Client: The target is a PqqD family protein from uncultured Acetatifactor sp.: MTYKKNNCMEATMLDEETLMLTDSEKETTFILNSMMLFIWNHCDEESFCKEPVEFIRKQFDTDDIEDAEIKNDVQDALTQLLDNEIILRMSNNI

The starting nanobody, numbered sequentially along its chain, is: QVQLVESGGGLVQPGGSLRLSCAASGSGFRILLMGWYRQAPGEQRESVASMASDGSSYYADSVKGRFTISRDNAKNTVALQMNSLKPEDTAVYYCHALLRSRFMIALYWGQGTQVTVSS

Consultant: Every structure and binding effect here is a computed prediction, not a measurement.

Client: What does R102Q/F103Y do to the binder?

Consultant: In CDR3, R102 forms a salt bridge with target D73 and a backbone hydrogen bond to N33. F103 pairs with the target backbone at N33 and rests against M36, D73, D76 and A77. Computed binding goes down. Q102 has no stable contact, and Y103 keeps only target N33 and M36. The lost contacts probably matter, though either swap could be responsible.

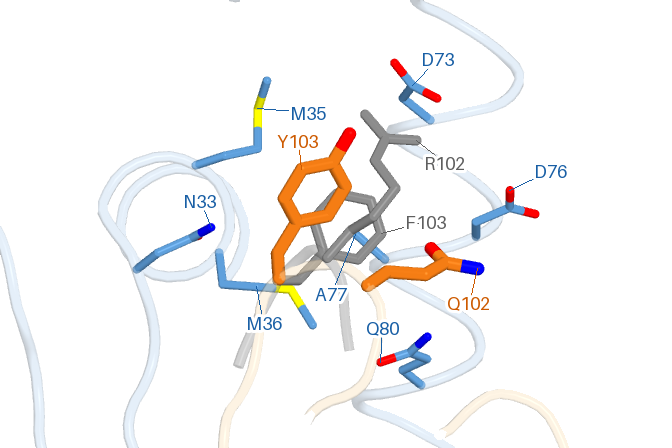
R102Q/F103Y near target N33, M36 and D73, with old side chains gray, new ones orange and target residues blue. These views use one predicted model apiece and draw its polar contacts as dashes; the text goes by what most predictions agree on, which may be fewer bonds.

Client: What about F103R/L107F?

Consultant: F103 lies against target M36 and A77, while L107, also in CDR3, pairs with the backbone of target T29. This mutant ranks far lower and has no reliable docking position. A charge may suit the phenyl ring's site poorly, but neither swap is isolated.

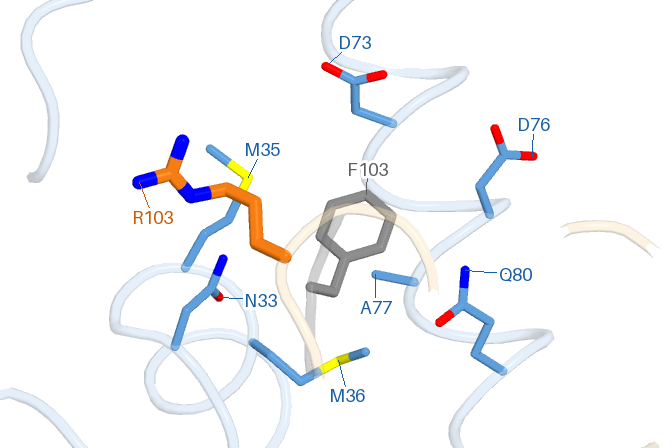
F103R overlaid on the starting pose, near target M36, D73 and A77.

Client: And L99M/R102K?

Consultant: L99 in CDR3 has no stable target contact, and R102 bridges to target D73. The mutant comes out ahead in the prediction and becomes the template, the design that further swaps build on. K102 keeps the bridge and backbone bond and now also packs against D73. M99 still makes no lasting contact, but binder Q1, F29 and M104 gain target D83, Q80 and M36, respectively. Lysine may fit its charge in more snugly, though M99 could contribute indirectly.

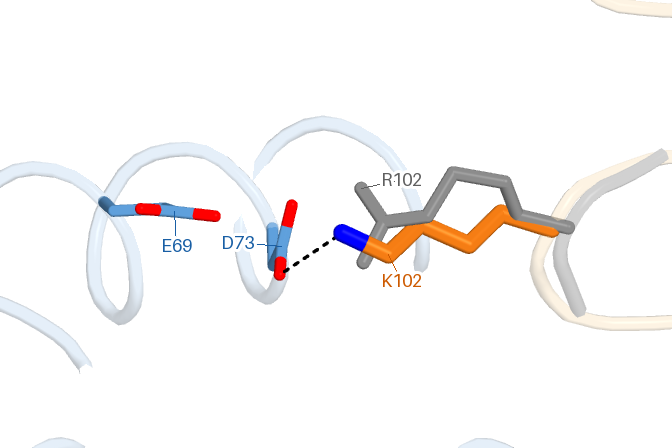
R102K beside target E69 and D73.

Client: How does S101R/L107I fare?

Consultant: S101 in CDR3 hydrogen-bonds to target Q80, and L107 pairs with target T29. Computed binding drops sharply. I107 preserves the backbone pairing, but R101 leans on Q80 without the hydrogen bond, and binder K102 loses its bond to target N33. The long arginine may be displacing the loop.

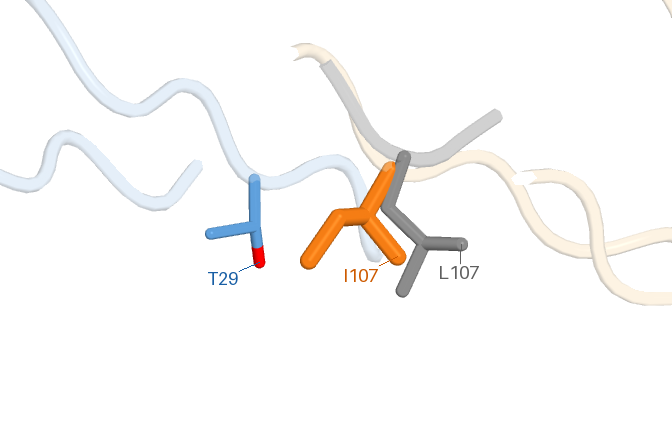
L107I beside target T29.

Client: What happens with F29H/K102H?

Consultant: F29 in CDR1 rests on target Q80, and K102 holds the salt bridge to target D73. The pair is expected to hurt badly, leaving no trustworthy bound arrangement. Histidine is shorter than lysine and mostly neutral, so losing the bridge is a plausible cause.

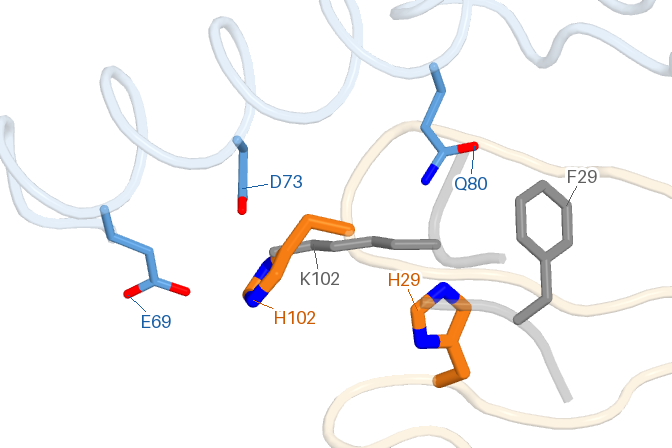
F29H/K102H with target E69, D73 and Q80.

Client: And F103G/L107I?

Consultant: F103 covers target M35, M36, D73, D76 and A77 in this template, while L107 bonds to target T29. The mutant falls far behind in the prediction, and its placement is uncertain. Glycine removes the ring and loosens the backbone, both probably costly, although the second swap may share the blame.

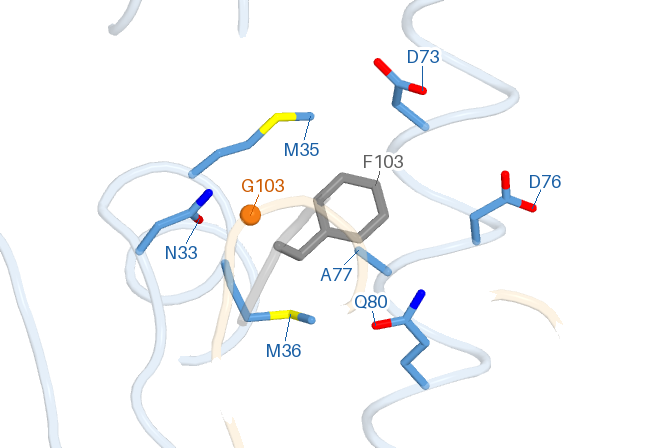
F103G overlaid on the template's pose, near target M35, M36 and A77.

Client: What does K102H do alone?

Consultant: It replaces the lysine that contacts target D73 and N33. Computed binding goes down steeply, with no dependable pose. This swap therefore does damage without F29H, which supports the idea that the target's acidic D73 favors a long, positively charged partner.

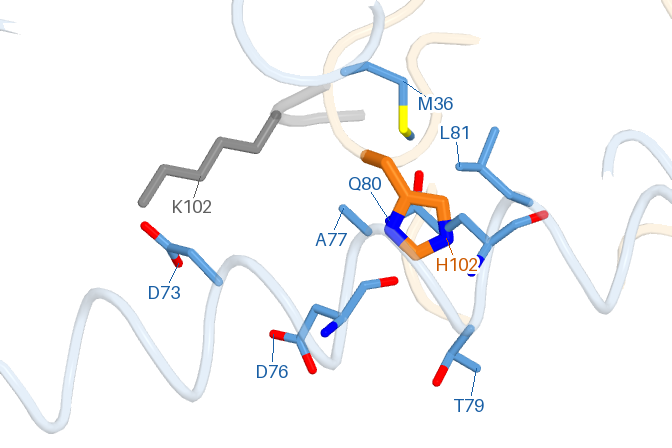
K102H overlaid on the template's pose, with target M36, D73 and D76.

Client: How about F29Q/F103Y?

Consultant: F29 touches target Q80, and F103 occupies the patch around target M36 and A77. This one ranks far lower. Y103 adds hydrogen bonds to target D73, but Q29 has no stable contact, binder M104 loses Q80, and binder K102 stops packing against D73. The new bonds apparently fail to repay the lost packing.

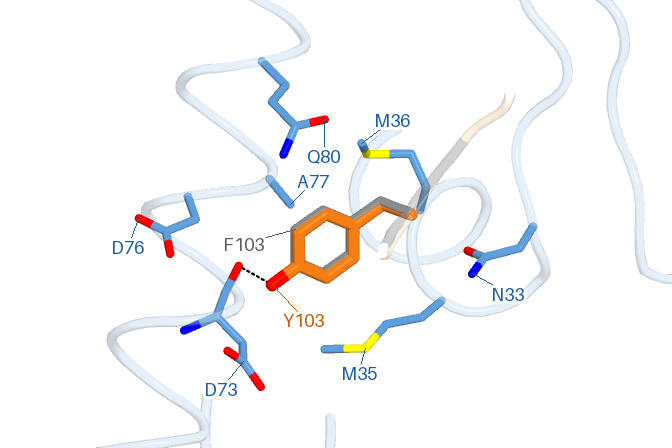
F103Y among target M36, D73, D76 and Q80.

Client: And F103L/I105M?

Consultant: F103 sits on that same patch, and I105 in CDR3 pairs with the backbone of target I31. Predicted binding is much weaker, and no convincing complex emerges. Leucine may cover the patch less well than a flat ring, but its effect cannot be separated from methionine's here.

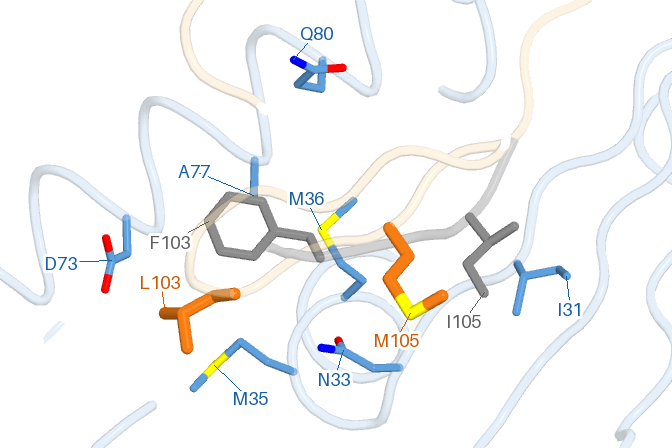
F103L/I105M near target I31, N33 and M36.

Client: What does S101K do?

Consultant: It removes the serine that hydrogen-bonds to target Q80. Computed binding falls a long way. K101 only grazes target Q80 and N84, while binder Q1, F29 and K102 lose the same contacts as in the S101R mutant. That repetition suggests a long, positive side chain here disturbs how the binder sits.

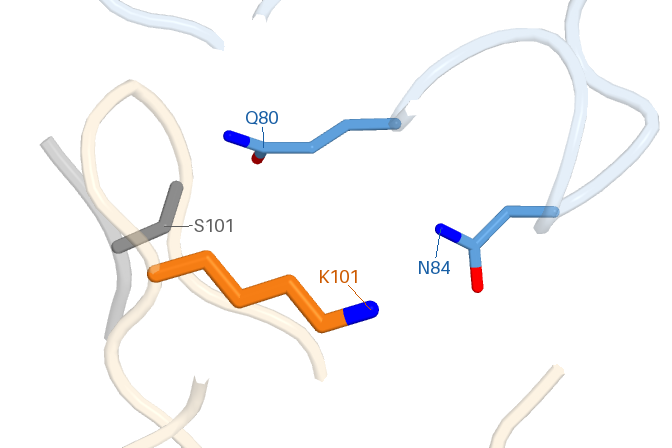
S101K beside target Q80 and N84.

Client: And M104Q?

Consultant: M104 in CDR3 nestles among target F30, L32, M36, Q80 and I86. The swap is expected to hurt greatly, and the binder cannot be placed with confidence. Glutamine is similar in size, so the likely problem is its polar amide in a mostly hydrophobic site.

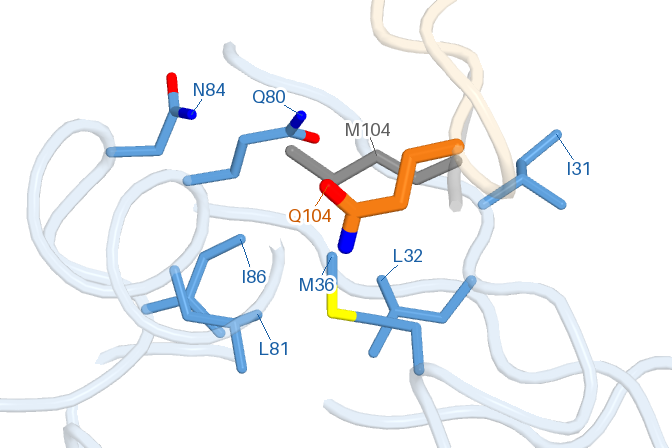
M104Q overlaid on the template's pose, near target L32, M36 and I86.

Client: What about F103L by itself?

Consultant: The original ring spans target M35, M36, D73, D76 and A77. The mutant ranks far below the template, without a credible pose. Hydrophobicity alone seems insufficient, and the site probably needs the breadth of an aromatic ring.

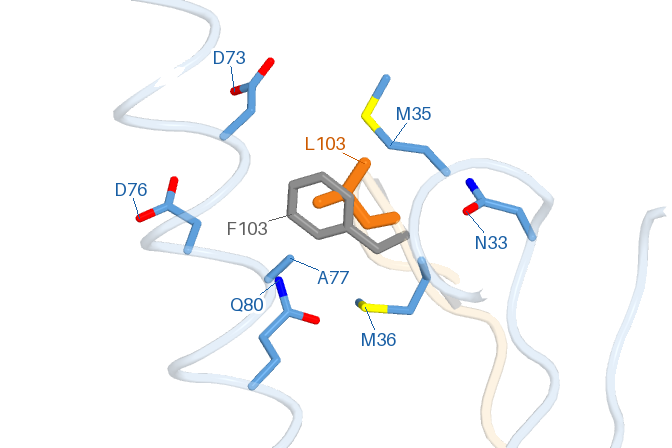
F103L near target M35, M36, D76 and A77.

Client: How does F103D/I105L compare?

Consultant: F103 packs beside target D73 and D76, and I105 bonds to target I31. The pair comes out far behind in the prediction, with no settled binding position. Aspartate plausibly loses the ring's packing and repels those acidic residues, while the part played by I105L is unknown.

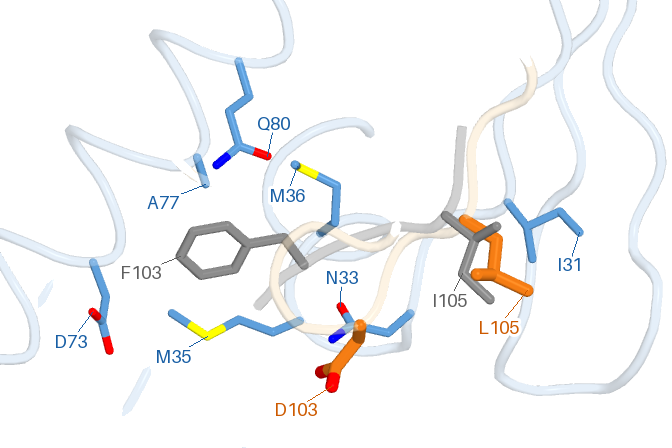
F103D/I105L overlaid on the template's pose, near target I31, M36 and D73.

Client: And S101N/Y108H?

Consultant: S101 bonds to target Q80, while Y108 in CDR3 lies against target F30 and N84 and hydrogen-bonds to the latter. Computed binding goes down. N101 keeps the Q80 bond, and H108 moves to target T28. Binder W109 gains a backbone pairing with target E27, but binder F29, K102 and F103 each lose some packing. Either swap might cause that rearrangement.

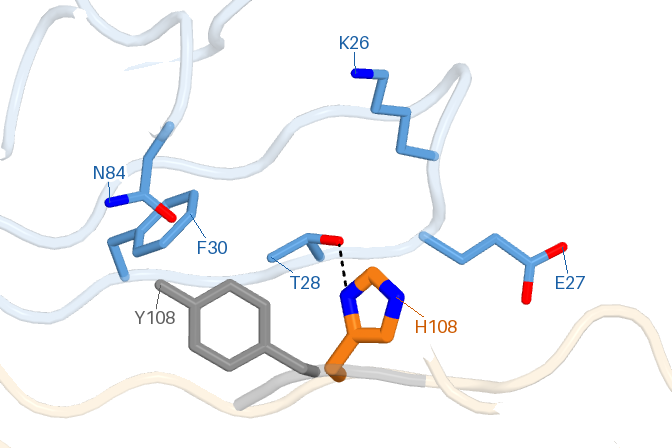
Y108H with target T28, F30 and N84.

Client: What happens with F103S/I105Y?

Consultant: F103 and I105 pair with the target backbone at N33 and I31, with the ring against target M36. This mutant ranks much lower, and its docking is unresolved. A small, polar serine probably cannot replace the ring, and tyrosine at 105 does not rescue it.

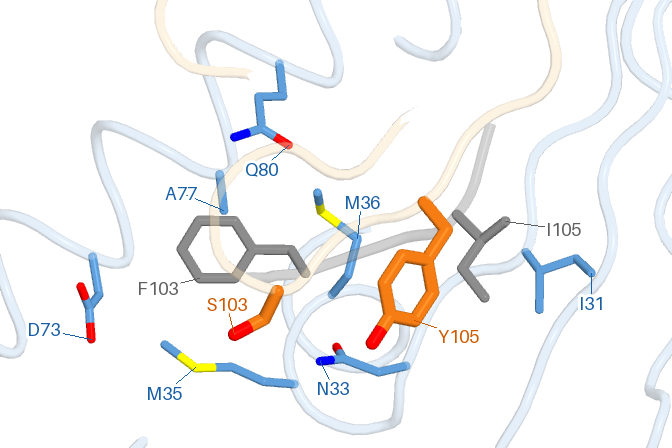
F103S/I105Y overlaid on the template's pose, near target I31, N33 and M36.

Client: And F29V?

Consultant: Binder F29 leans on target Q80. The swap is expected to hurt. V29 makes no lasting contact, and binder Q1 and W109 lose interactions with target D83 and E27. Valine is probably too short to reach Q80.

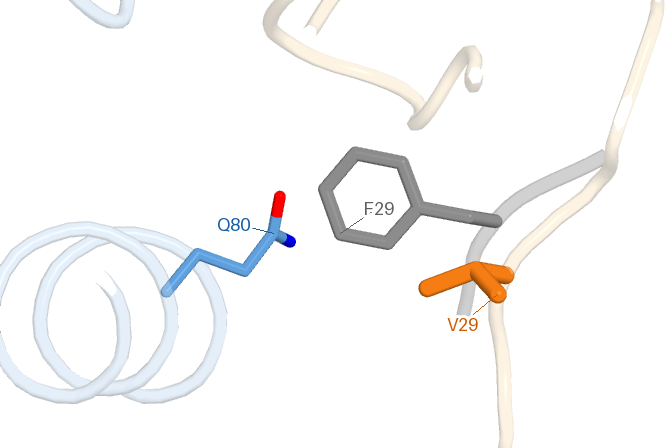
F29V beside target Q80.

Client: How about K102L/F103K?

Consultant: K102 supplies the charge facing target D73, and F103 the neighboring packing. Computed binding plunges, and no reliable complex forms. A positive residue and a hydrophobic one are still present, so their exact shapes and positions appear to matter.

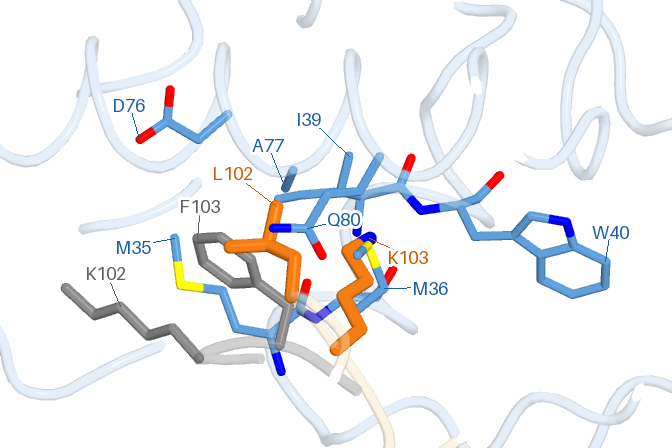
K102L/F103K overlaid on the template's pose, near target M35, M36 and D76.

Client: What about I31V/L33E in the binder?

Consultant: Both sit in CDR1, and neither holds a stable target contact. The mutant ranks higher and becomes the template. Binder V31 and E33 make no steady contact either, so the interface contacts do not explain the gain, and neither swap can be credited alone.

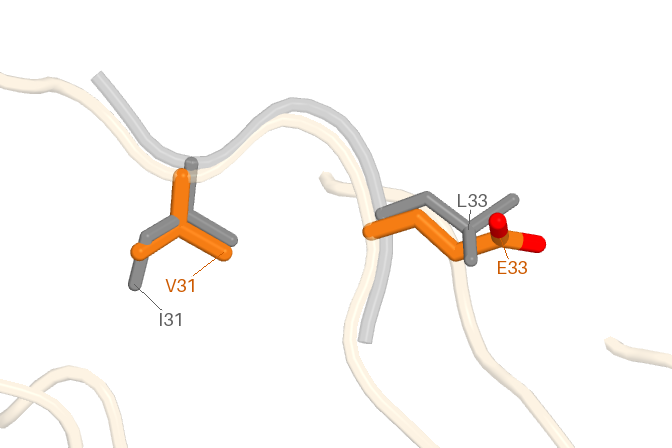
I31V/L33E in the binder, with no target residue close enough to draw.

Client: And Y108L?

Consultant: Y108 packs against target F30 and N84 and hydrogen-bonds to N84. Computed binding goes up, and the swap is kept. L108 merely brushes target E27 and T28, but binder framework residue V2 now rests on F30 and makes a backbone hydrogen bond to N84. Binder L107 also gains packing on target I31, though K102 loses its packing on target D73 while keeping the salt bridge. The smaller side chain may make room for the binder's N-terminus.

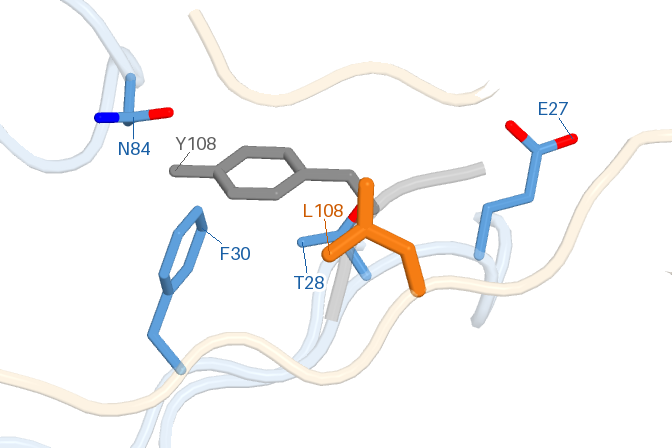
Y108L with target E27, T28, F30 and N84.

Client: Which design is best overall?

Consultant: The one carrying I31V/L33E/L99M/R102K/Y108L ranks far above the start and has a confidently predicted interface: QVQLVESGGGLVQPGGSLRLSCAASGSGFRVLEMGWYRQAPGEQRESVASMASDGSSYYADSVKGRFTISRDNAKNTVALQMNSLKPEDTAVYYCHALMRSKFMIALLWGQGTQVTVSS

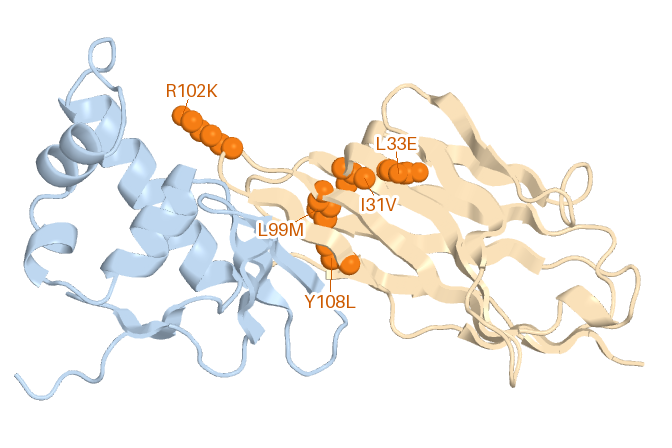
The whole final complex, with the target pale blue, the binder pale orange and side chains that differ from the start as orange spheres.

Client: What does this target want from a binder?

Consultant: The predictions favor a CDR3 that runs along the target's strand, with binder F103, I105, L107 and framework W109 pairing backbone to backbone with target N33, I31, T29 and E27. Two binder side chains appear to anchor it: phenylalanine at 103 against target M36 and A77, and hydrophobic methionine at 104 among target F30, L32 and I86.

Around them, the predictions prefer a long positive residue at binder 102 for target D73, and both a small hydrogen-bonding residue at 101 and phenylalanine at 29 for target Q80. Leucine beats tyrosine at binder 108, apparently by letting V2 join the interface. Binder V31, E33 and M99 belong to favored mutants, but their individual roles are unresolved.

For computed binding, avoid long positive side chains at 101, histidine at 102, a polar residue at 104, or a shorter one at 29. Above all, keep F103, since every mutant replacing it ranks lower, even one that adds hydrogen bonds.